Minibinder mutations against a ClbS/DfsB family protein

The target was a four-helix bundle protein of the ClbS/DfsB family, possibly a single domain of it. Its binding site was a largely helical, acidic surface interspersed with hydrophobic side chains.

Target sequence: MTLDEILQDIQALEEDLNSYERKYGVLSETFYESYLNGEEPAEEAWVLDWNDWAGTYEIWLERHKQYQELISTFKKQAPLSELIRRTAYRESISFSA

Starting minibinder, 91 residues: DDDDDERRRRERYRFRRRIFRAALPFLRGIPYREIRDFFQRFFDENPDLTLAELVAVLTPELIPFIRSYYGPDFDDSDEAALRAALAAAAA

Backbone model:
């Protein structure tokens, strides 16, 4: 995925995560810790939301990992200020094989 | 009864969790909304299956879905790895 595609995805993920956070009153990281501990929703109405919330957060984590990998690779070649200059001028940044 | 309904709810939650976590490493290059829409539709269409049944139904649907995004970059070795991961999730 290109940097622009990763950022578009992160924005879409955060829209859905924000909706869950508003509905359930905790940040996604707090919910996800409960999820990893094997804790389960007490309400039937929450089952679909909690599965979807967890899946959305896992993809969000993966996109952030992909983002960090791109940043790490770029930093070997140039300062981050140069990356920001290129992205501000809409230059494509990608490490797809 | 109510205890059976609660047990089925907990099973649905646990099965979906195991399946999604097994599939996730193979979805890294697919846009989020496409992943979301695929799995929401899949689970809506298959609400009360056992874990083994879910994997059996999912596997032939998930492979073409992934190939539609990766083309030849998802080769027979990747397909075998996906099948193994889903089978392990059902074990």
């Amino acid at each position: 995925m290109t940097l622009d595609e990763i950022l578009q995805d992160i924005q879409a993920l955060e829209e859905d995560l924000n909706s869950y956070e508003r509905k359930y009153g905790v940040l996604s990281e707090t919910f996800y810790e409960s999820y990893l501990n094997g804790e389960e929703p007490a309400e039937e109405a929450w089952v679909l939301d909690w599965n979807d919330w967890a899946g959305t957060y896992e993809i969000w984590l993966e996109r952030h990992k992909q983002y960090q990998e791109l940043i790490s690779t770029f930093k070997k070649q140039a300062p981050l200020s140069e990356l920001i200059r290129r992205t501000a001028y809409r230059e494509s940044i990608s490490f797809s094989a | 009864d109510d205890d059976d309904d609660e047990r089925r709810r907990r099973e649905r939650y646990r099965f979906r969790r195991r399946i999604f976590r097994a599939a996730l490493p193979f979805l890294r290059g697919i846009p989020y909304r496409e992943i979301r829409d695929f799995f929401q539709r899949f689970f809506d269409e298959n609400p009360d299956l056992t874990l083994a049944e879910l994997v059996a139904v999912l596997t032939p649907e998930l492979i073409p879905f992934i190939r539609s995004y990766y083309g030849p970059d998802f080769d027979d070795s990747d397909e075998a790895a996906l099948r193994a991961a889903l089978a392990a999730a059902a074990a």

The binder's first helix, rich in arginine, ran from target Glu40 and Glu44 toward target Glu58. The following loop met target Arg63 and Gln66, and the second helix lay against target Asp16 and Ile59. All structures and effects here were computed, and binding was never measured. Each mutant was made from and compared with the current lead, initially the starting design. Residues are the binder's unless marked as the target's.

1. R12N+L24T+Y32F was predicted to be strongly deleterious. The mutant could not be placed reliably on the target, so its contacts were unknown. Previously, Arg12 had paired with target Glu44, Leu24 had rested on target Glu58, and Tyr32 had hydrogen-bonded to target Asp16 and Thr56. Phenylalanine lacks the hydroxyl for those bonds, one plausible cause among several.

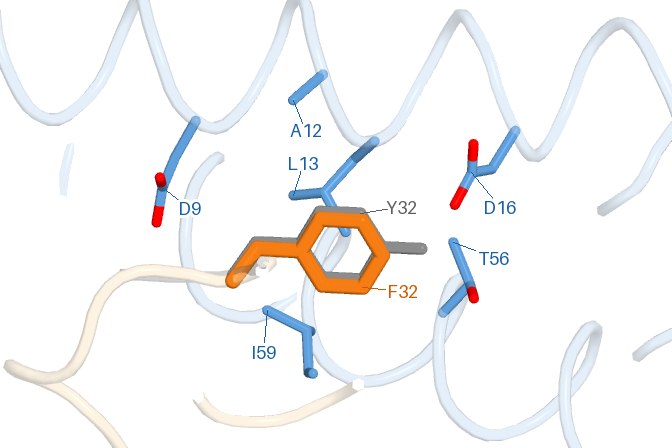
Y32F, with the old side chain in gray, the new one in orange, and target residues including Asp16, Thr56 and Ile59 in blue. Here and below, any dashes link polar atoms that lie close in one sampled model; the text counts only contacts that most of the models share.

2. Y13R+R17I, both in the first helix, was predicted to be deleterious. Tyr13 had nestled among target Tyr35, Glu40, Pro41, Val47, Trp50 and Asn51. Arginine formed a salt bridge to target Glu40 but left the hydrophobic residues, probably a poor exchange. Ile17 still touched target Tyr35, without Arg17's hydrogen bond to its backbone.

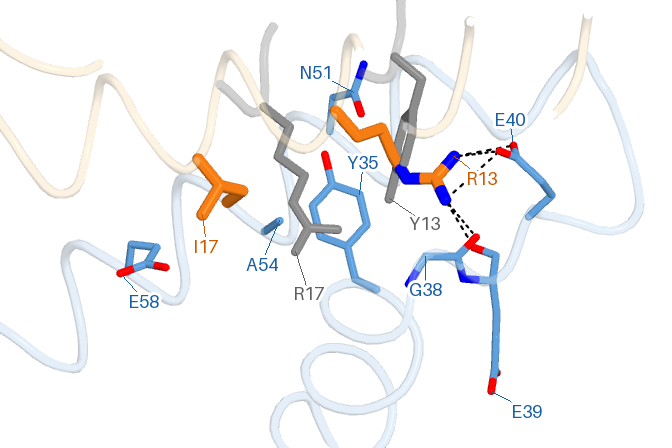
Y13R and R17I near target Tyr35, Glu40 and Asn51.

3. The prediction for R12A+Y13W was deleterious. Ala12 gave up the salt bridge to target Glu44, and Trp13 retained only target Val47 and Asn51 as partners. The larger ring may have fitted the tyrosine's niche poorly, though the lost charge could also have mattered.

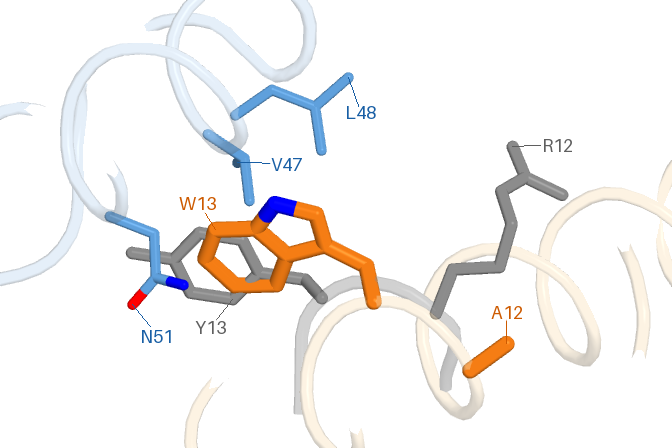
Y13W and R12A near target Val47, Leu48 and Asn51, with the old binder laid onto the new pose.

4. R10E+R33E was predicted to be deleterious. Glu10, in the first helix, brought a negative charge against target Glu40, while Glu33, in the second, lost the salt bridge to target Glu15. Arg9's bridge to target Glu44 also disappeared. The charge reversals probably matched this acidic surface poorly.

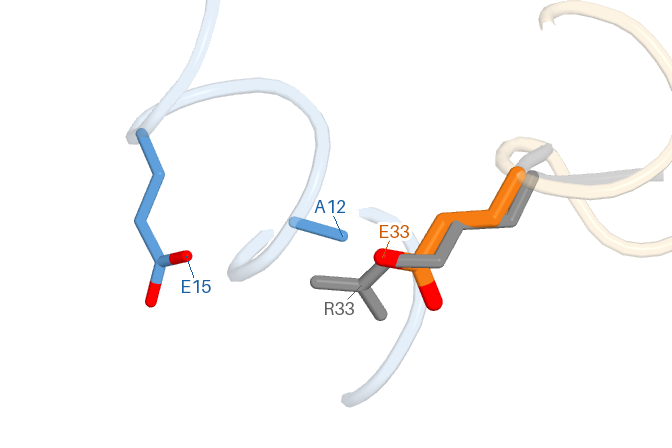
R33E beside target Ala12 and Glu15.

5. R17I+Q40R came out neutral in the prediction. Ile17 again lost the hydrogen bond to target Tyr35, while Arg40 in the second helix gained a salt bridge to target Asp52. Either these effects cancelled or both were small, and the latter would implicate Y13R in mutant 2. Neither mutation was kept.

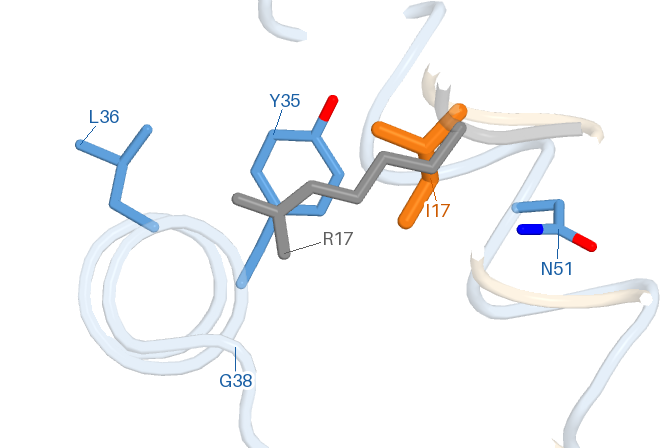
R17I beside target Tyr35, Leu36 and Gly38.

6. A deleterious effect was predicted for P31N+Q40G. Pro31 in the loop had only grazed target Asp9 and Arg63, as had Gln40 target Asp52, so lost contacts explained little. Removing a proline and putting glycine in a helix may have loosened the binder's backbone.

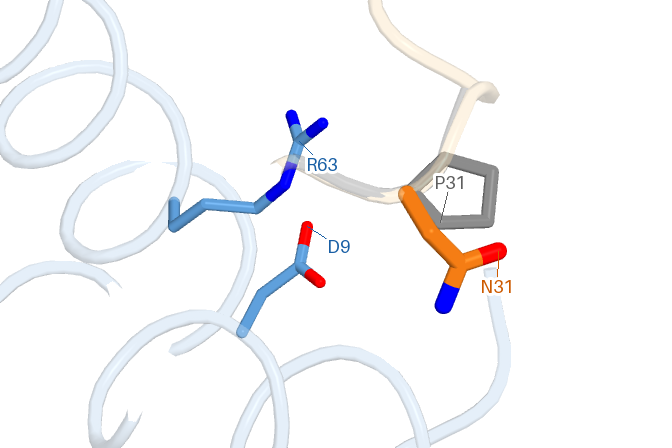
P31N near target Asp9 and Arg63.

7. R10A+F20I+I30F was predicted to be strongly deleterious. Phe20 had lain over target Gly55 and Ile59, where glycine leaves room for a flat ring, and the shorter, branched isoleucine reached neither. Position 10 stayed peripheral, and Phe30 preserved the backbone hydrogen bond to target Arg63. F20I was thus the likeliest cause, although it was not tested alone.

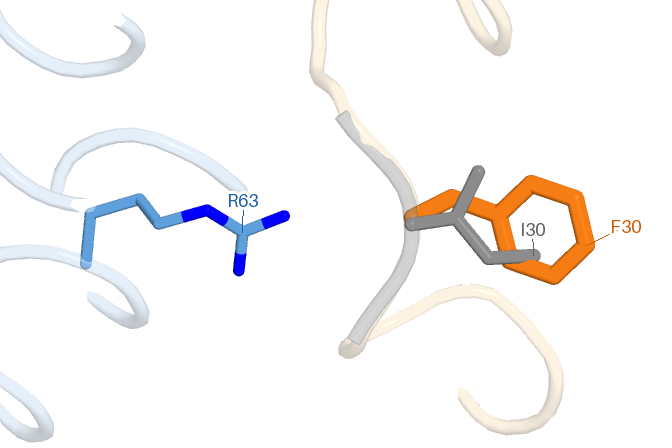
I30F beside target Arg63.

8. R10Y+R28E+G29Q was predicted to be beneficial and became the current lead. Where Arg10 had hardly engaged, Tyr10 lay against target Glu40, Pro41, Glu44 and Val47 and hydrogen-bonded to that proline's backbone. In the loop, Gln29 added a bond to the backbone of target Met1. Glu28 kept the backbone bonds to target Arg63 and Gln66 but lost salt bridges to target Glu62 and Glu69, leaving like charges close together. The gains at positions 10 and 29 probably outweighed that cost.

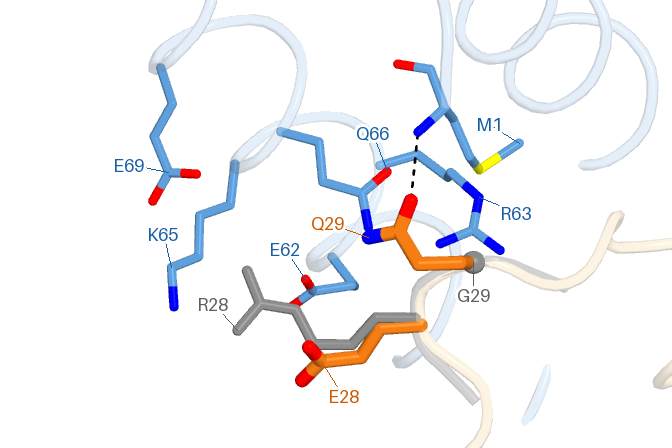
R28E and G29Q among target Met1, Glu62, Arg63, Gln66 and Glu69.

9. For R17F+R21K+Y32W, the predicted effect was strongly deleterious. Trp32 kept most of the tyrosine's packing but lost its hydrogen bonds to target Asp16 and Thr56. Phe17 spread onto target Ala54, Gly55 and Glu58 without bonding to target Tyr35, and Lys21 maintained the salt bridge to target Glu58. Tyr10 also lost its bond to target Pro41. Extra aromatic surface apparently could not replace these polar contacts.

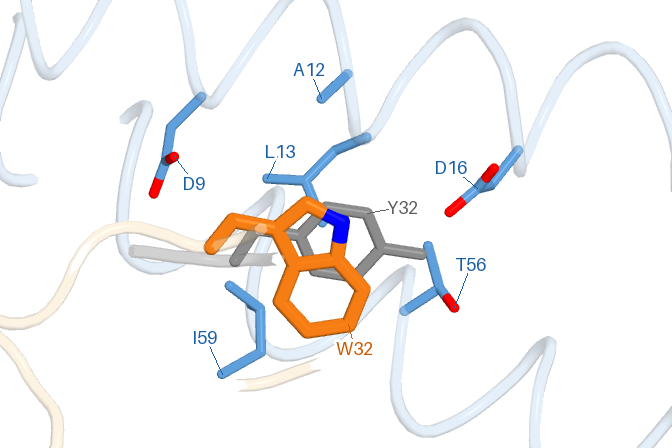
Y32W among target Asp9, Leu13, Asp16, Thr56 and Ile59.

10. E28A+I30V was predicted to be beneficial, and both mutations were carried into the current lead. Ala28 still touched target Glu62, now without a neighbouring negative charge, and the loop's backbone bonds to target Arg63 and Gln66 persisted. Relief of repulsion was the likely explanation, since Val30 made the same contact as isoleucine. The gain came despite Arg33 losing its salt bridge to target Glu15.

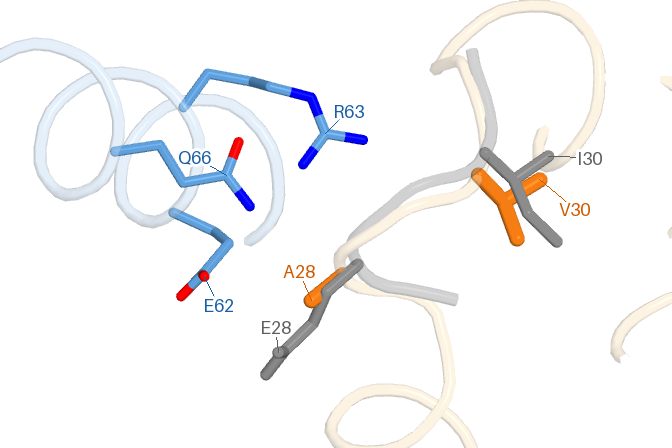
E28A and I30V beside target Glu62, Arg63 and Gln66.

11. R17N+R21Y had a deleterious predicted effect. Asn17 hydrogen-bonded to target Tyr35 and Asn51 but no longer to the former's backbone. Tyr21 touched target Tyr35 and replaced the salt bridge to target Glu58 with a hydrogen bond. Removing positive charge from this helix may have cost more than the new contacts returned.

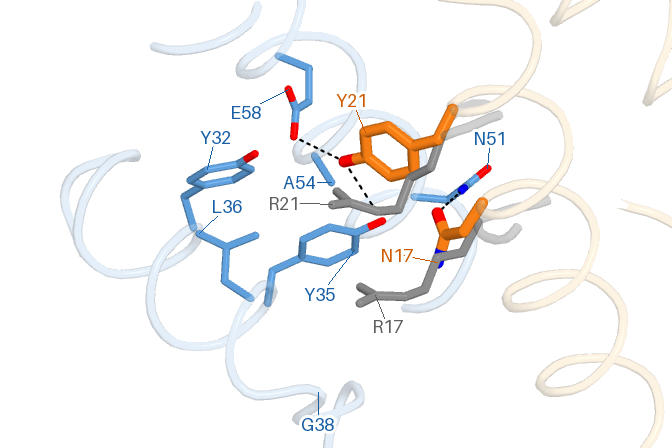
R17N and R21Y near target Tyr35, Asn51 and Glu58.

12. R17Y+R21K was predicted to be deleterious. Lys21 held the bridge to target Glu58, and Tyr17 bonded to that glutamate instead of the backbone of target Tyr35. Tyr10 lost its bond to target Pro41, and Tyr13 its packing there. As in mutant 9, a ring at position 17 may have disturbed the helix's seating, but both mutants also carried R21K.

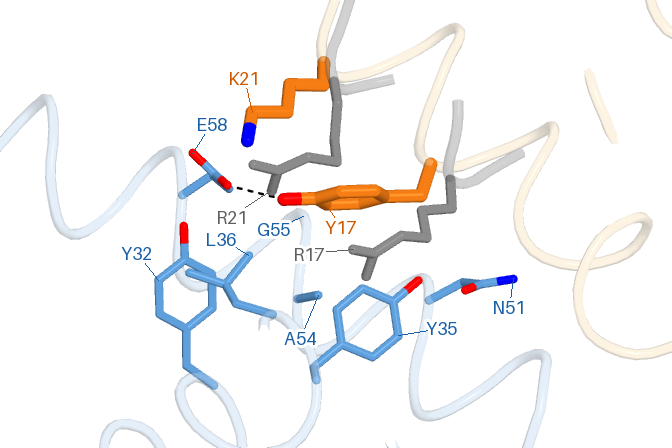
R17Y and R21K near target Tyr35, Ala54, Gly55 and Glu58.

13. The combination Q29R+Y32V was predicted to be deleterious. Val32 retained the backbone bond to target Asp9 and some hydrophobic packing but fell short of target Ala12, Asp16 and Thr56. Arg29 lost the bond to target Met1. Either loss could have contributed, and a new bond from Arg36 to target Thr56 apparently did not compensate.

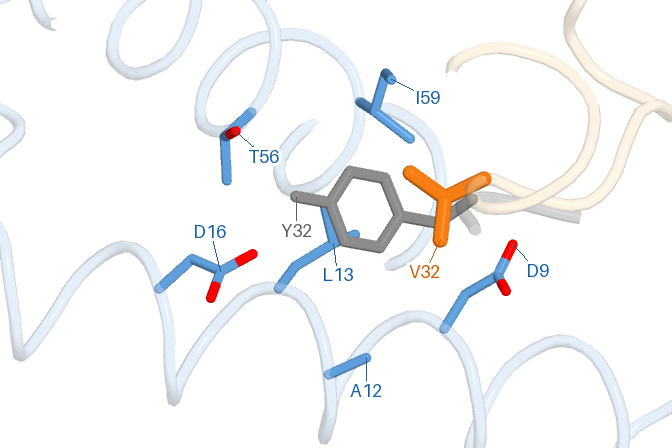
Y32V among target Asp9, Leu13, Asp16, Thr56 and Ile59.

14. A beneficial effect was predicted for E6R+R17K, which became the current lead. Glu6, early in the first helix, had sat against target Glu44, and arginine turned that like-charge contact into a salt bridge. Lys17 preserved both the packing on target Tyr35 and the bond to its backbone, and Arg14 regained its packing against target Glu40. The charge reversal seemed the likelier source of the gain, though it was not isolated.

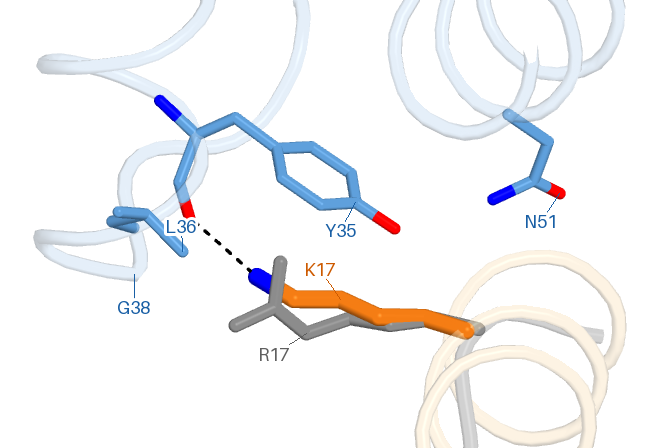
R17K beside target Tyr35, Leu36 and Gly38.

15. R14K+R33E was predicted to be strongly deleterious. Lys14 kept the salt bridge to target Glu40 but lost the accompanying packing, and Tyr10 loosened its hold on target Pro41 and Glu44. Glu33 touched target Ala12, which Arg33 had only brushed. These shifts did not readily explain so large an effect, although reduced positive charge may have contributed, as in mutant 4.

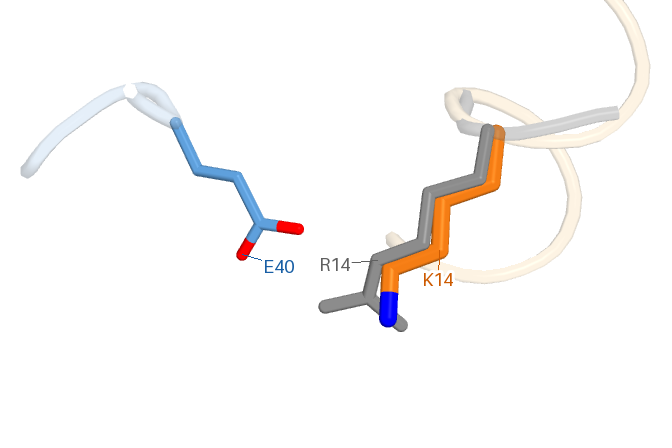
R14K beside target Glu40.

16. For Y10I+R21E+V30I, the prediction was deleterious. Ile10 scarcely reached the target and lost the tyrosine's bonds to the backbone of target Pro41 and Glu44. Glu21 bonded to target Tyr35 but faced target Glu58 with a like charge in place of a salt bridge. Both changes were plausible causes, whereas position 30 kept its backbone contact.

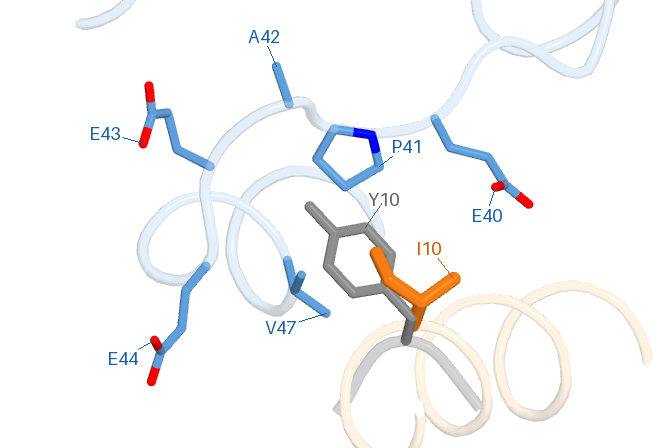
Y10I near target Glu40, Pro41, Glu44 and Val47.

17. Y10R+F20Y was predicted to be strongly deleterious. Arg10 made only glancing contact despite the acidic target residues nearby. Tyr20 left target Gly55 and Ile59, perhaps because that close fit had no room for a hydroxyl. Both aromatic contacts vanished together, so their shares could not be separated.

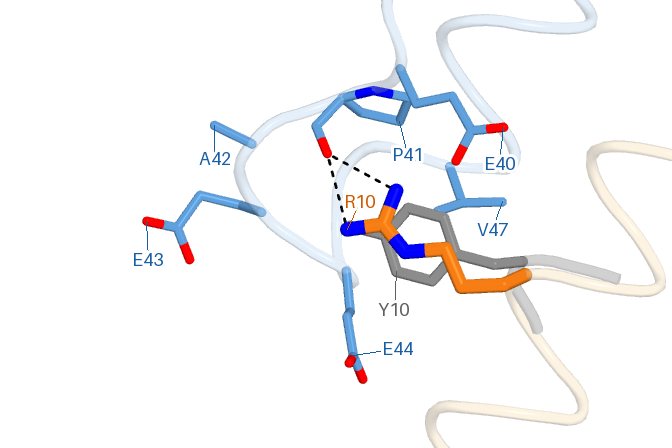
Y10R near target Glu40, Pro41, Glu44 and Val47.

18. Y13F+R21Q was predicted to be neutral and was not adopted. Phe13 reproduced the tyrosine's contacts, including the backbone bond to target Asn51, suggesting that the ring mattered more than the hydroxyl. Gln21 lost the salt bridge to target Glu58 with little apparent cost.

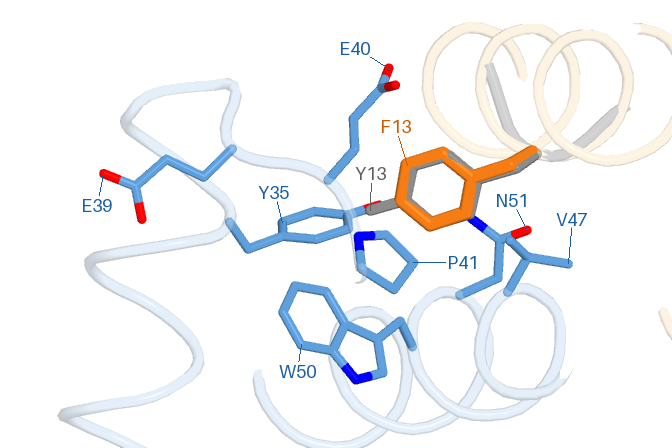
Y13F among target Tyr35, Pro41, Val47, Trp50 and Asn51.

The best design overall was mutant 14, predicted to be far better than the start, with a confidently modelled interface. It carried E6R+R10Y+R17K+R28A+G29Q+I30V.

Final sequence: DDDDDRRRRYERYRFRKRIFRAALPFLAQVPYREIRDFFQRFFDENPDLTLAELVAVLTPELIPFIRSYYGPDFDDSDEAALRAALAAAAA

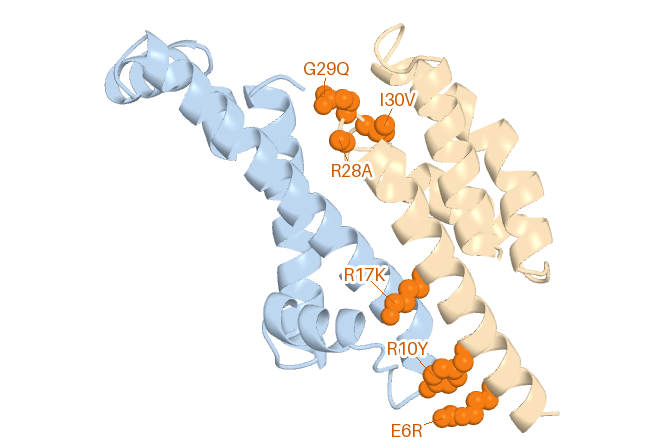
The final complex, with the target in pale blue, the binder in pale orange, and side chains that differ from the start as orange spheres.

Because mutations came in groups, preferences at single positions remained inferences. The predictions favored an interface carried by aromatic side chains: Tyr10 bonding to the backbone of target Pro41 and Glu44, tyrosine or phenylalanine at 13 against target Val47 and Trp50, Phe20 over target Gly55 and Ile59, and Tyr32 bonding to target Asp16 and Thr56. Around these they favored positive charge, with arginine at 6 and 14 facing target Glu44 and Glu40, and lysine or arginine at 17 reaching the backbone of target Tyr35. Position 21 appeared to accept glutamine as well as arginine. The loop bonded mainly through its backbone and fared best with small, uncharged Ala28 and Val30 flanking a polar Gln29. The predictions disfavored acidic residues facing the target's glutamates, larger or non-aromatic replacements for the key rings, and mutants with an added ring at 17 or glutamate at 33.